# Mutating a minibinder against a Chloroflexota cysteine methyltransferase

The binder covered two neighboring features of its target, a cysteine methyltransferase from a Chloroflexota bacterium. One was a loop presenting glutamine, threonine and a pair of tryptophans. The other was a helix where valine and isoleucine side chains lay close to acidic ones.

Target sequence: MLCRLYHVRFVVSTPFAGVYAIVARIPLGKVTTYGAIARVIVVPRGARGVGWAMAHCPQTIPWWRVVSANGRITAPDAIVQEEILRGEGVPMRAVGVVHMMDAFWLPLLD

Starting binder, 90 residues: NNITDADLAGDGGIANGPNFKRLVKLVMDEAMAKLKAEPGKKFSNEELRKLAAKILRKYAPKLSPESFENLLTYFHAKVKIALREWKAAQ

Here is the predicted structure of the unmutated complex.
């Protein structure tokens, strides 16, 4: 038990791994922001650094649940991201803009 | 036909991953070929999701359950949009 926890901690030591771990925890029907992640995971350049991590993120995590401030969808495939979010029941207040009052999920450290 | 979690992890990101780009091409080419073969048929969301899942399993059979589900979410949306755009252009 202790050896497994020790090994996992050494493997997941990069700042990007912390970002991806938080993204994997965003609930279906919720979103968070680059800035909110940056407040709990220390990366170079704060929210810009989280944005860089997301540009390199695995395709196999729910990356579509991260939006910019004020709920703006700005990813390269924004139409697909919006389609997914709508299908998850994420409320929108305009085309490409999430209704953050109802959809925002605050990341917290364990 | 054997794109894995490791192949996608090694790609380094959504926009610039050669294995992901290859997976997208394989899945979307086959999905759209099948859908265009029945142009008068109305496909339900569930039918489109099942089609995307069958094709995704064909080209990426060894994905973990979580990876499979997340990629299926992406491809289901992408197929819906592509079909809608193709029908609007007819």
């Amino acid at each position: 038990m202790l050896c497994r926890l020790y090994h996992v901690r050494f493997v997941v030591s990069t700042p990007f791994a912390g970002v991806y771990a938080i993204v994997a925890r965003i609930p279906l029907g919720k979103v968070t922001t680059y800035g909110a992640i940056a407040r709990v995971i220390v990366v170079p350049r704060g929210a810009r650094g989280v944005g860089w991590a997301m540009a390199h993120c695995p395709q196999t995590i729910p990356w579509w649940r991260v939006v910019s401030a004020n709920g703006r969808i700005t990813a390269p495939d924004a139409i697909v991201q919006e389609e997914i979010l709508r299908g998850e029941g994420v409320p929108m207040r305009a085309v490409g803009v999430v209704h953050m009052m109802d959809a925002f999920w605050l990341p917290l450290l364990d | 036909n054997n794109i894995t979690d490791a192949d996608l992890a090694g790609d380094g990101g959504i926009a610039n991953g050669p294995n992901f780009k290859r997976l997208v091409k394989l899945v979307m080419d086959e999905a759209m070929a099948k859908l265009k073969a029945e142009p008068g048929k109305k496909f339900s969301n569930e039918e489109l999701r099942k089609l995307a899942a069958k094709i995704l399993r064909k080209y990426a059979p060894k994905l973990s359950p979580e990876s499979f589900e997340n990629l299926l979410t992406y491809f289901h949306a992408k197929v819906k949009i592509a079909l809608r755009e193709w029908k609007a252009a007819q």

The binder's fourth helix lay across both features, from target Thr60 and Trp64 to Val80 and Glu83, while an early binder loop and the second helix met target Gln59. All structures and binding effects described here were computed rather than measured, and may be mistaken. Each variant was made from, and compared with, the best design so far, called the incumbent.

Variant 1. Binder lysine 80, in the fourth helix, was mutated to glutamate. The lysine had rested against target Glu83 and formed a salt bridge with it. The change was predicted to hurt binding. The new carboxylate sat near that of Glu83, so an attraction had probably become a repulsion.

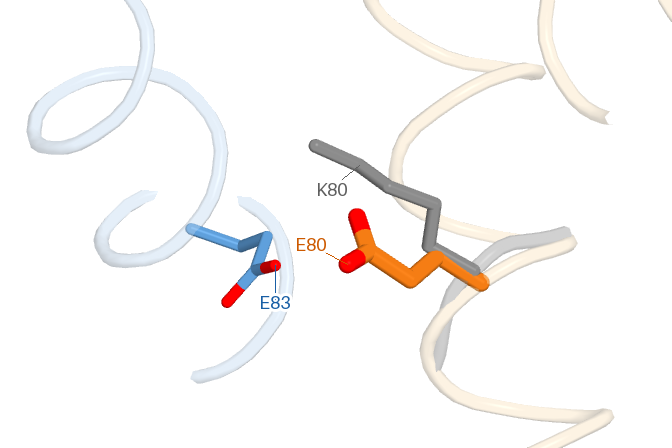
Binder lysine 80 (gray) to glutamate (orange), with target Glu83 (blue). These views use one predicted model apiece and draw its polar contacts as dashes; only those that persist from model to model count as bonds in the text.

Variant 2. Here isoleucine 14 to methionine was examined, in the binder's early loop. The isoleucine had touched target Cys57, Gln59 and Trp63, with a backbone hydrogen bond to Gln59. Predicted binding was essentially unaffected. Methionine lay against target His56 instead, suggesting that this loop could trade one set of contacts for another. The starting design remained the incumbent.

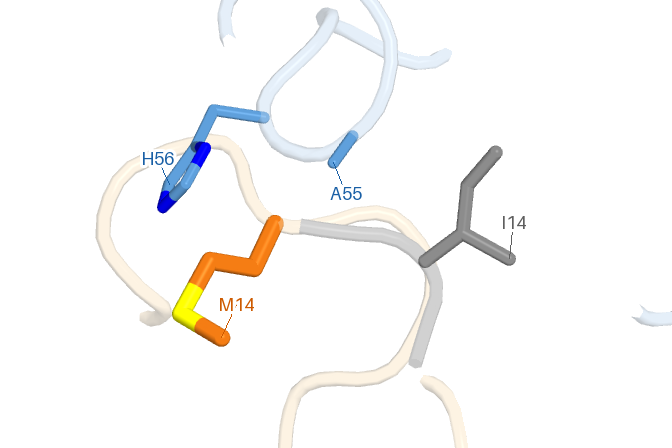
Isoleucine 14 to methionine, with target Ala55 and His56 and the old binder laid onto the new pose.

Variant 3. Serine 67, which met target Thr60 from the binder's fourth helix, was mutated to threonine. By the prediction, this left the binder holding the target less tightly. Threonine still touched Thr60, but binder Gly13 lost its backbone hydrogen bond to target Gln59, and binder Ile14 left target Cys57 and Trp63. The extra methyl group may have disturbed a close fit, though the loop changes need not have caused the decline.

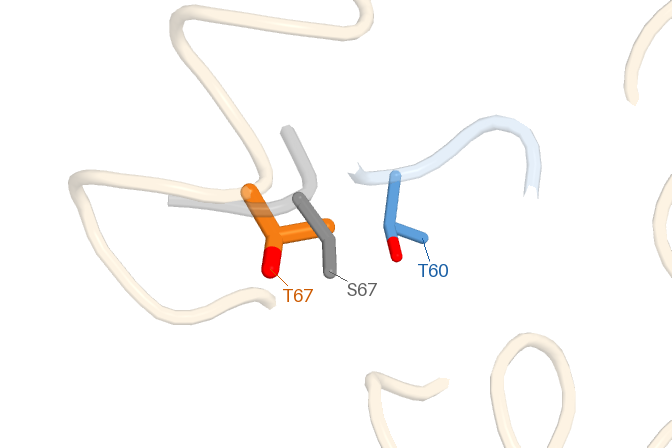
Serine 67 to threonine, with target Thr60.

Variant 4. Alanine 77 to aspartate altered a fourth-helix residue tucked against target Glu83 and Ile84. The variant's affinity was estimated to be far lower than the incumbent's. The binder could not be placed reliably, so no new contacts could be read. A carboxylate plausibly suited neither neighbor, since glutamate would repel it and isoleucine could not replace the water it shed.

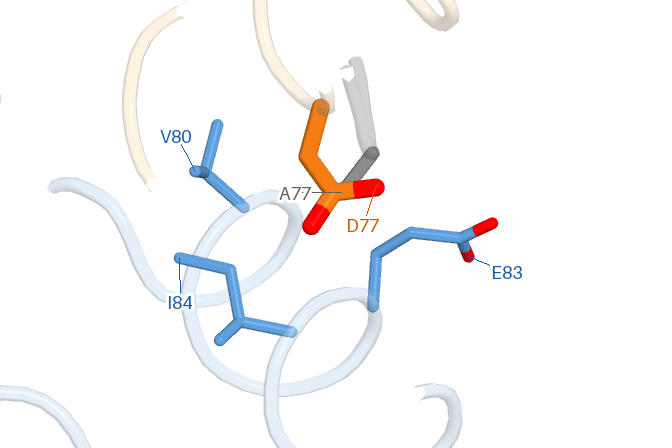
Alanine 77 to aspartate, with target Val80, Glu83 and Ile84.

Variant 5. Binder lysine 80, a salt-bridge partner of target Glu83, was mutated to tyrosine. The modeled complex suggested that this loosened binding. The ring still leaned on Glu83 but offered no positive charge, and binder Arg84 also lost its bridge to that glutamate. Packing alone apparently did not make up for the missing charge pairs.

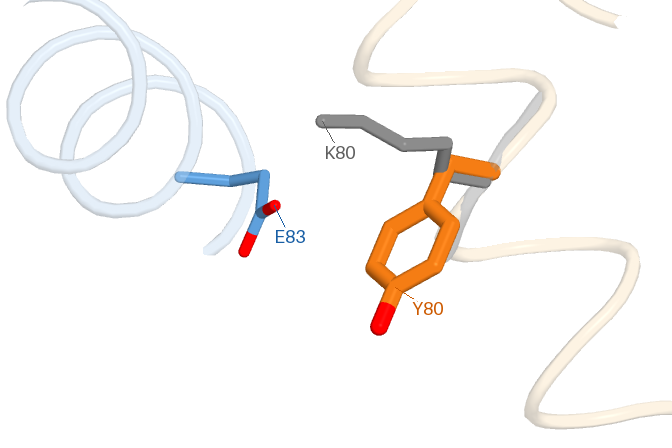
Lysine 80 to tyrosine, with target Glu83.

Variant 6. The fourth helix received asparagine 70 to leucine, threonine 73 to leucine and isoleucine 81 to asparagine. Asn70 had hydrogen-bonded to the backbone of target Thr60 and touched Trp64, Thr73 had met target Trp64 and Ile84, and Ile81 had covered target Ile79, Val80 and Glu83. Our calculations indicated that the combination strongly disfavored complex formation. No dependable arrangement emerged. Losing a hydrogen-bonding amide and making a hydrophobic contact polar could both have mattered, but their effects were not separable.

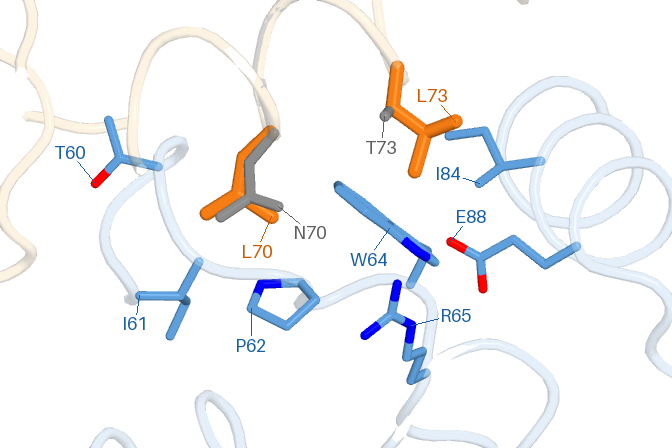
Asparagine 70 and threonine 73 to leucine, laid onto the earlier pose, with target residues including Thr60, Trp64 and Ile84.

Variant 7. Binder isoleucine 81, lying against target Ile79, Val80 and Glu83, was mutated to proline. The change was predicted to weaken binding. Proline reached only Ile79, and binder Leu71 lost touch with target Thr60. Proline has less reach than isoleucine and cannot donate a backbone hydrogen bond, so it may have strained the helix as well as covering less surface.

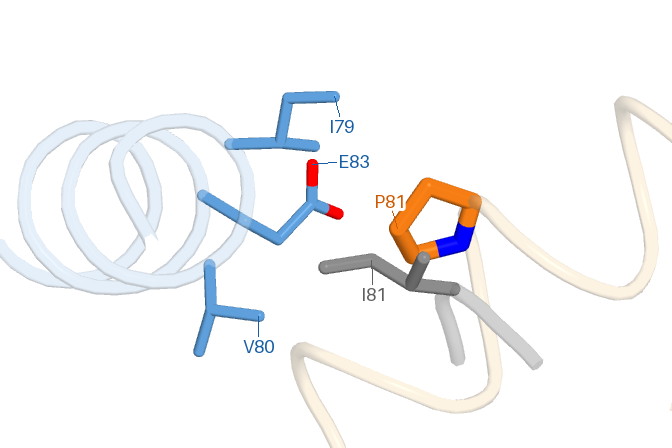
Isoleucine 81 to proline, with target Ile79, Val80 and Glu83.

Variant 8. Glutamate 66 to threonine was examined at a fourth-helix position that only grazed target Thr60. Computed binding was about the same, and the mutation was not kept. Threonine was equally peripheral, which probably explained why removing the charge mattered so little.

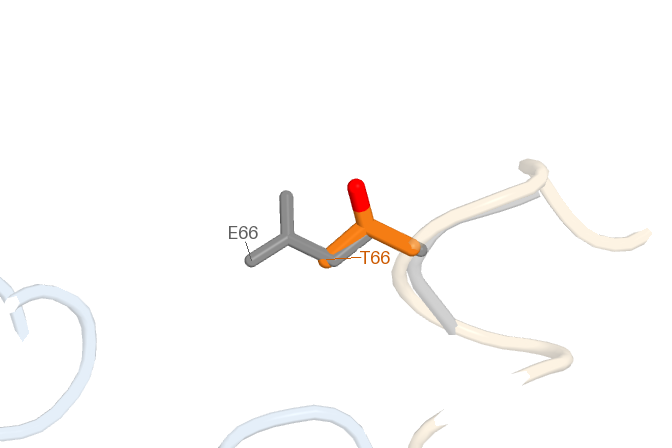
Glutamate 66 to threonine, with no target residue close enough to draw.

Variant 9. Lysine 78, in the binder's fourth helix, was mutated to alanine. It had formed a salt bridge with target Asp77. The resulting binder was expected to hold the target much less tightly. Alanine made no lasting contact, and the size of the loss suggested that a long, positive side chain was valuable beside this acidic part of the target.

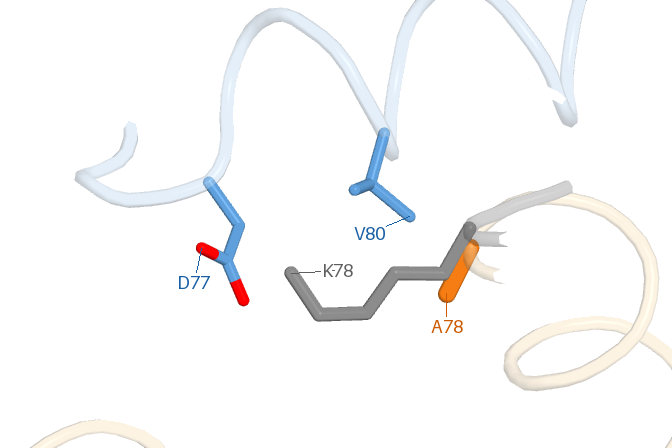
Lysine 78 to alanine, with target Asp77 and Val80.

Variant 10. Asparagine 70 to arginine replaced the binder residue that hydrogen-bonded to target Thr60's backbone and nestled against Thr60 and Trp64. Affinity was estimated to fall far below the incumbent's. Arginine kept those interactions and added target Ile61 and Pro62, but binder Ile14 left target Cys57 and Trp63, and binder Leu71 left Thr60. The longer side chain may have gained its own contacts at the expense of the overall fit.

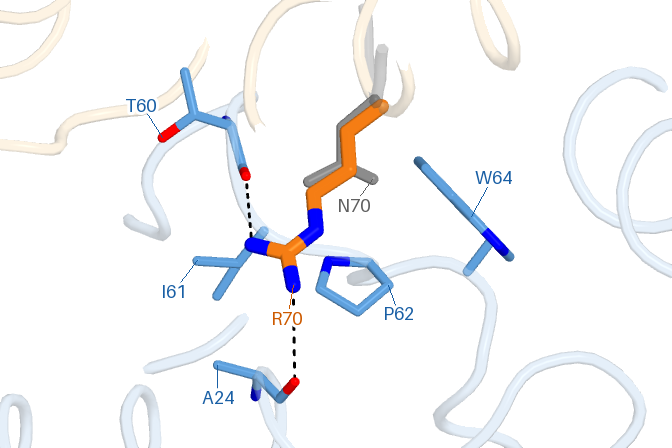
Asparagine 70 to arginine, with target Ala24, Thr60, Ile61, Pro62 and Trp64.

Variant 11. This variant combined glycine 12 to leucine, phenylalanine 20 to tyrosine and alanine 77 to arginine. In the binder loop, Gly12 had brushed target Ala55 and His56; in the second helix, Phe20 had touched target Gln59; and Ala77 had faced target Glu83 and Ile84. Modeling suggested that binding loosened greatly. It gave no trustworthy placement. Crowding by arginine in alanine's small space was one possible cause, though either other mutation could have contributed.

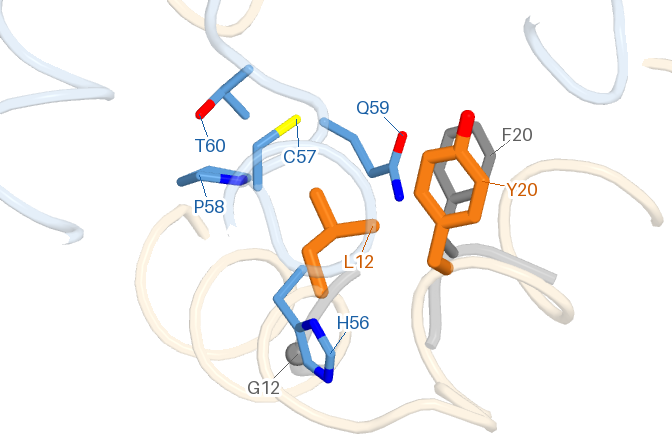
Glycine 12 to leucine and phenylalanine 20 to tyrosine, laid onto the earlier pose, with target His56 through Thr60.

Variant 12. The binder received phenylalanine 20 to lysine, lysine 80 to valine and isoleucine 81 to glutamine. The old residues had respectively touched target Gln59, paired with Glu83, and covered Ile79, Val80 and Glu83. Our calculations indicated that the set was roughly neutral toward complex formation, so the incumbent stayed. The binder shifted: Val80 had no stable partner, Gln81 kept only target Ile79, and some loop contacts and Ser67's contact disappeared. However, binder Lys20 hydrogen-bonded to target Gln59, and the backbone of binder Gly12 to Cys57 and Gln59. These gains may have offset the losses.

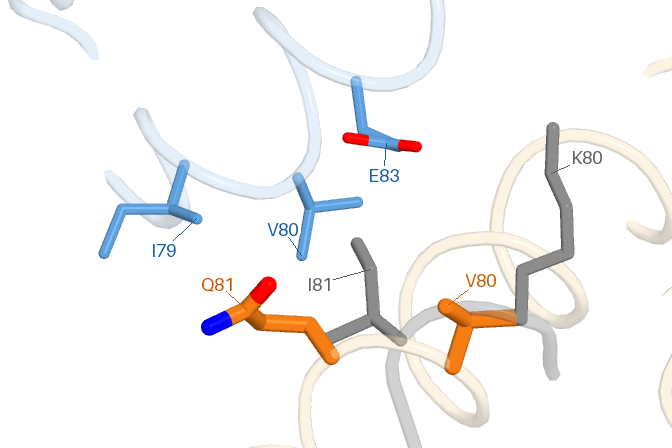
Isoleucine 81 to glutamine and lysine 80 to valine, with target Ile79, Val80 and Glu83.

Variant 13. Phenylalanine 20, resting on target Gln59 from the binder's second helix, was mutated to tryptophan. The change was predicted to help binding, and this variant became the incumbent. Tryptophan also rested on Gln59, and its broader ring perhaps covered the glutamine better. Binder Gly13 and Ile14 lost the same contacts as in variant 3, so those losses alone did not decide an outcome.

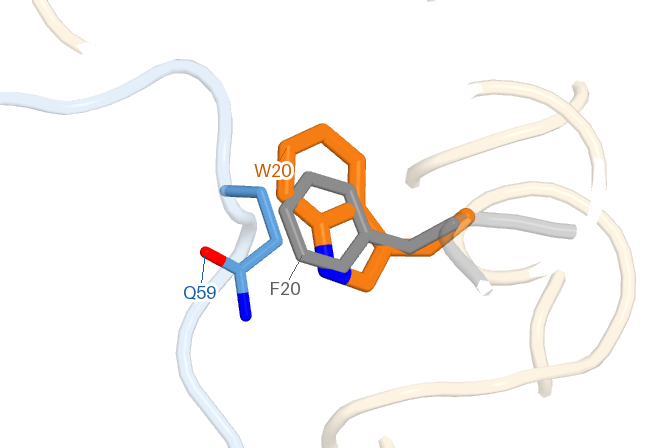
Phenylalanine 20 to tryptophan, with target Gln59.

Variant 14. With Trp20 carried forward, the binder received serine 67 to threonine, asparagine 70 to tyrosine and arginine 84 to lysine. Ser67 had touched target Thr60, Asn70 had bonded to that residue's backbone beside Trp64, and Arg84 had paired with target Glu83. Predicted binding was greatly diminished. Tyr70 lay against target Ile61, Pro62 and Trp64 without the hydrogen bond, Thr67 scarcely reached Thr60, and Lys84 found no regular partner. The binder shifted, bringing its Lys78 against target Val80 but pulling Trp20 and Leu71 off the target loop. Bulk at position 70 may again have interfered, although it was not isolated here.

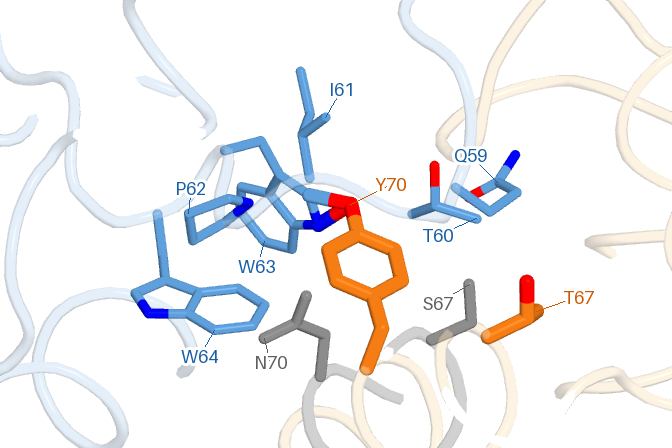
Asparagine 70 to tyrosine and serine 67 to threonine, with target Gln59 through Trp64.

Variant 15. Serine 67 to asparagine, threonine 73 to leucine and alanine 77 to isoleucine came together in the fourth helix. Ser67 had met target Thr60, Thr73 target Trp64 and Ile84, and Ala77 target Glu83 and Ile84. The prediction left this binder attached far less tightly. Its position on the target was too uncertain to interpret. Every mutation enlarged a small side chain, so together they may have kept the helix from settling close.

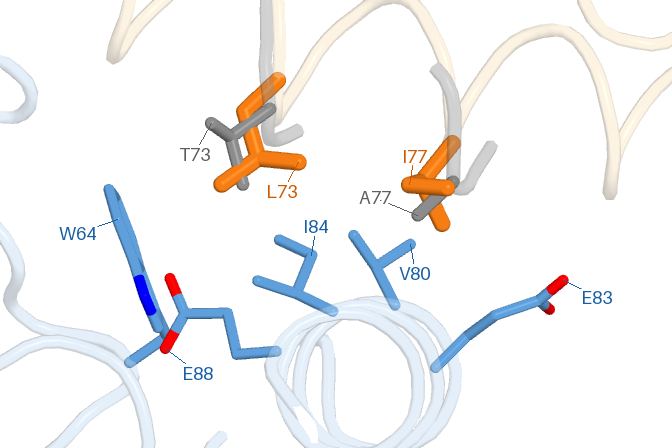
Alanine 77 to isoleucine and threonine 73 to leucine, with target residues including Trp64, Glu83 and Ile84.

Variant 16. The binder received asparagine 2 to proline, alanine 15 to proline and alanine 52 to valine. Asn2, in a loop, and Ala52, in the third helix, had no persistent target contact, while loop residue Ala15 skimmed target Ala55 and His56. Affinity was estimated to exceed the incumbent's, and all three mutations were carried forward. Pro15 settled against target His56 and Gln59, binder Ile14 met His56, and binder Gly13 formed a backbone-to-backbone hydrogen bond with Gln59. Binder Leu71 left Gln59, and binder Tyr74 lost a hydrogen bond to target Asp77. Pro15 may have stiffened the loop in a useful shape, though Pro2 and Val52, still off the interface, could have contributed indirectly.

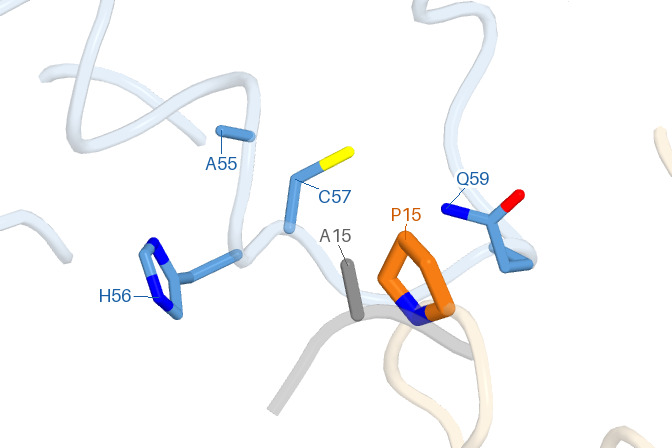
Alanine 15 to proline, with target Ala55, His56, Cys57 and Gln59.

Variant 17. The new incumbent received leucine 71 to alanine, tyrosine 74 to arginine and arginine 84 to leucine. These fourth-helix residues had respectively touched target Thr60, lain against target Trp63 and Val80, and formed a salt bridge with target Glu83. Our calculations indicated that the mutations strongly disfavored complex formation. No credible binding geometry remained, plausibly because nonpolar packing and a charge pair were removed together.

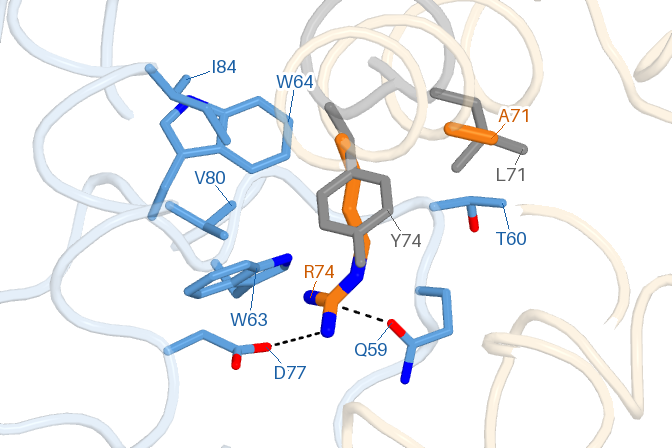
Tyrosine 74 to arginine and leucine 71 to alanine, with target residues including Thr60, Trp63 and Val80.

The best design overall was variant 16, predicted to bind far better than the start. It carried asparagine 2 to proline, alanine 15 to proline, phenylalanine 20 to tryptophan and alanine 52 to valine, and its interface was modeled with confidence.

Final binder: NPITDADLAGDGGIPNGPNWKRLVKLVMDEAMAKLKAEPGKKFSNEELRKLVAKILRKYAPKLSPESFENLLTYFHAKVKIALREWKAAQ

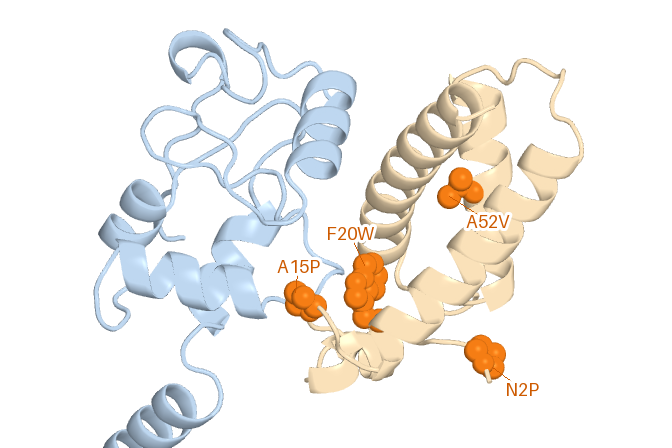
The whole final complex, with the target pale blue, the binder pale orange and the side chains that differ from the start as orange spheres.

Around target His56 and Gln59, the predictions favored a broad aromatic side chain at binder position 20 and, as part of a combination, proline at 15, with the neighboring backbone hydrogen-bonding to Gln59. Along the binder's fourth helix, they favored compact residues at 67, 70, 73 and 77, including an asparagine at 70 that reached target Thr60's backbone. Binder Leu71, Tyr74 and Ile81 supplied nonpolar packing, although positions 71, 73 and 74 were only changed in combinations.

Opposite target Asp77 and Glu83, the predictions favored positive side chains at binder positions 78, 80 and 84. Lys80 and Arg84 paired with Glu83 in the final model, and Lys78 was costly to remove from the starting design, even though its salt bridge was not among the final contacts. The predictions argued against acidic residues facing target Glu83, proline at binder position 81, and added bulk where the fourth helix already lay close to the target.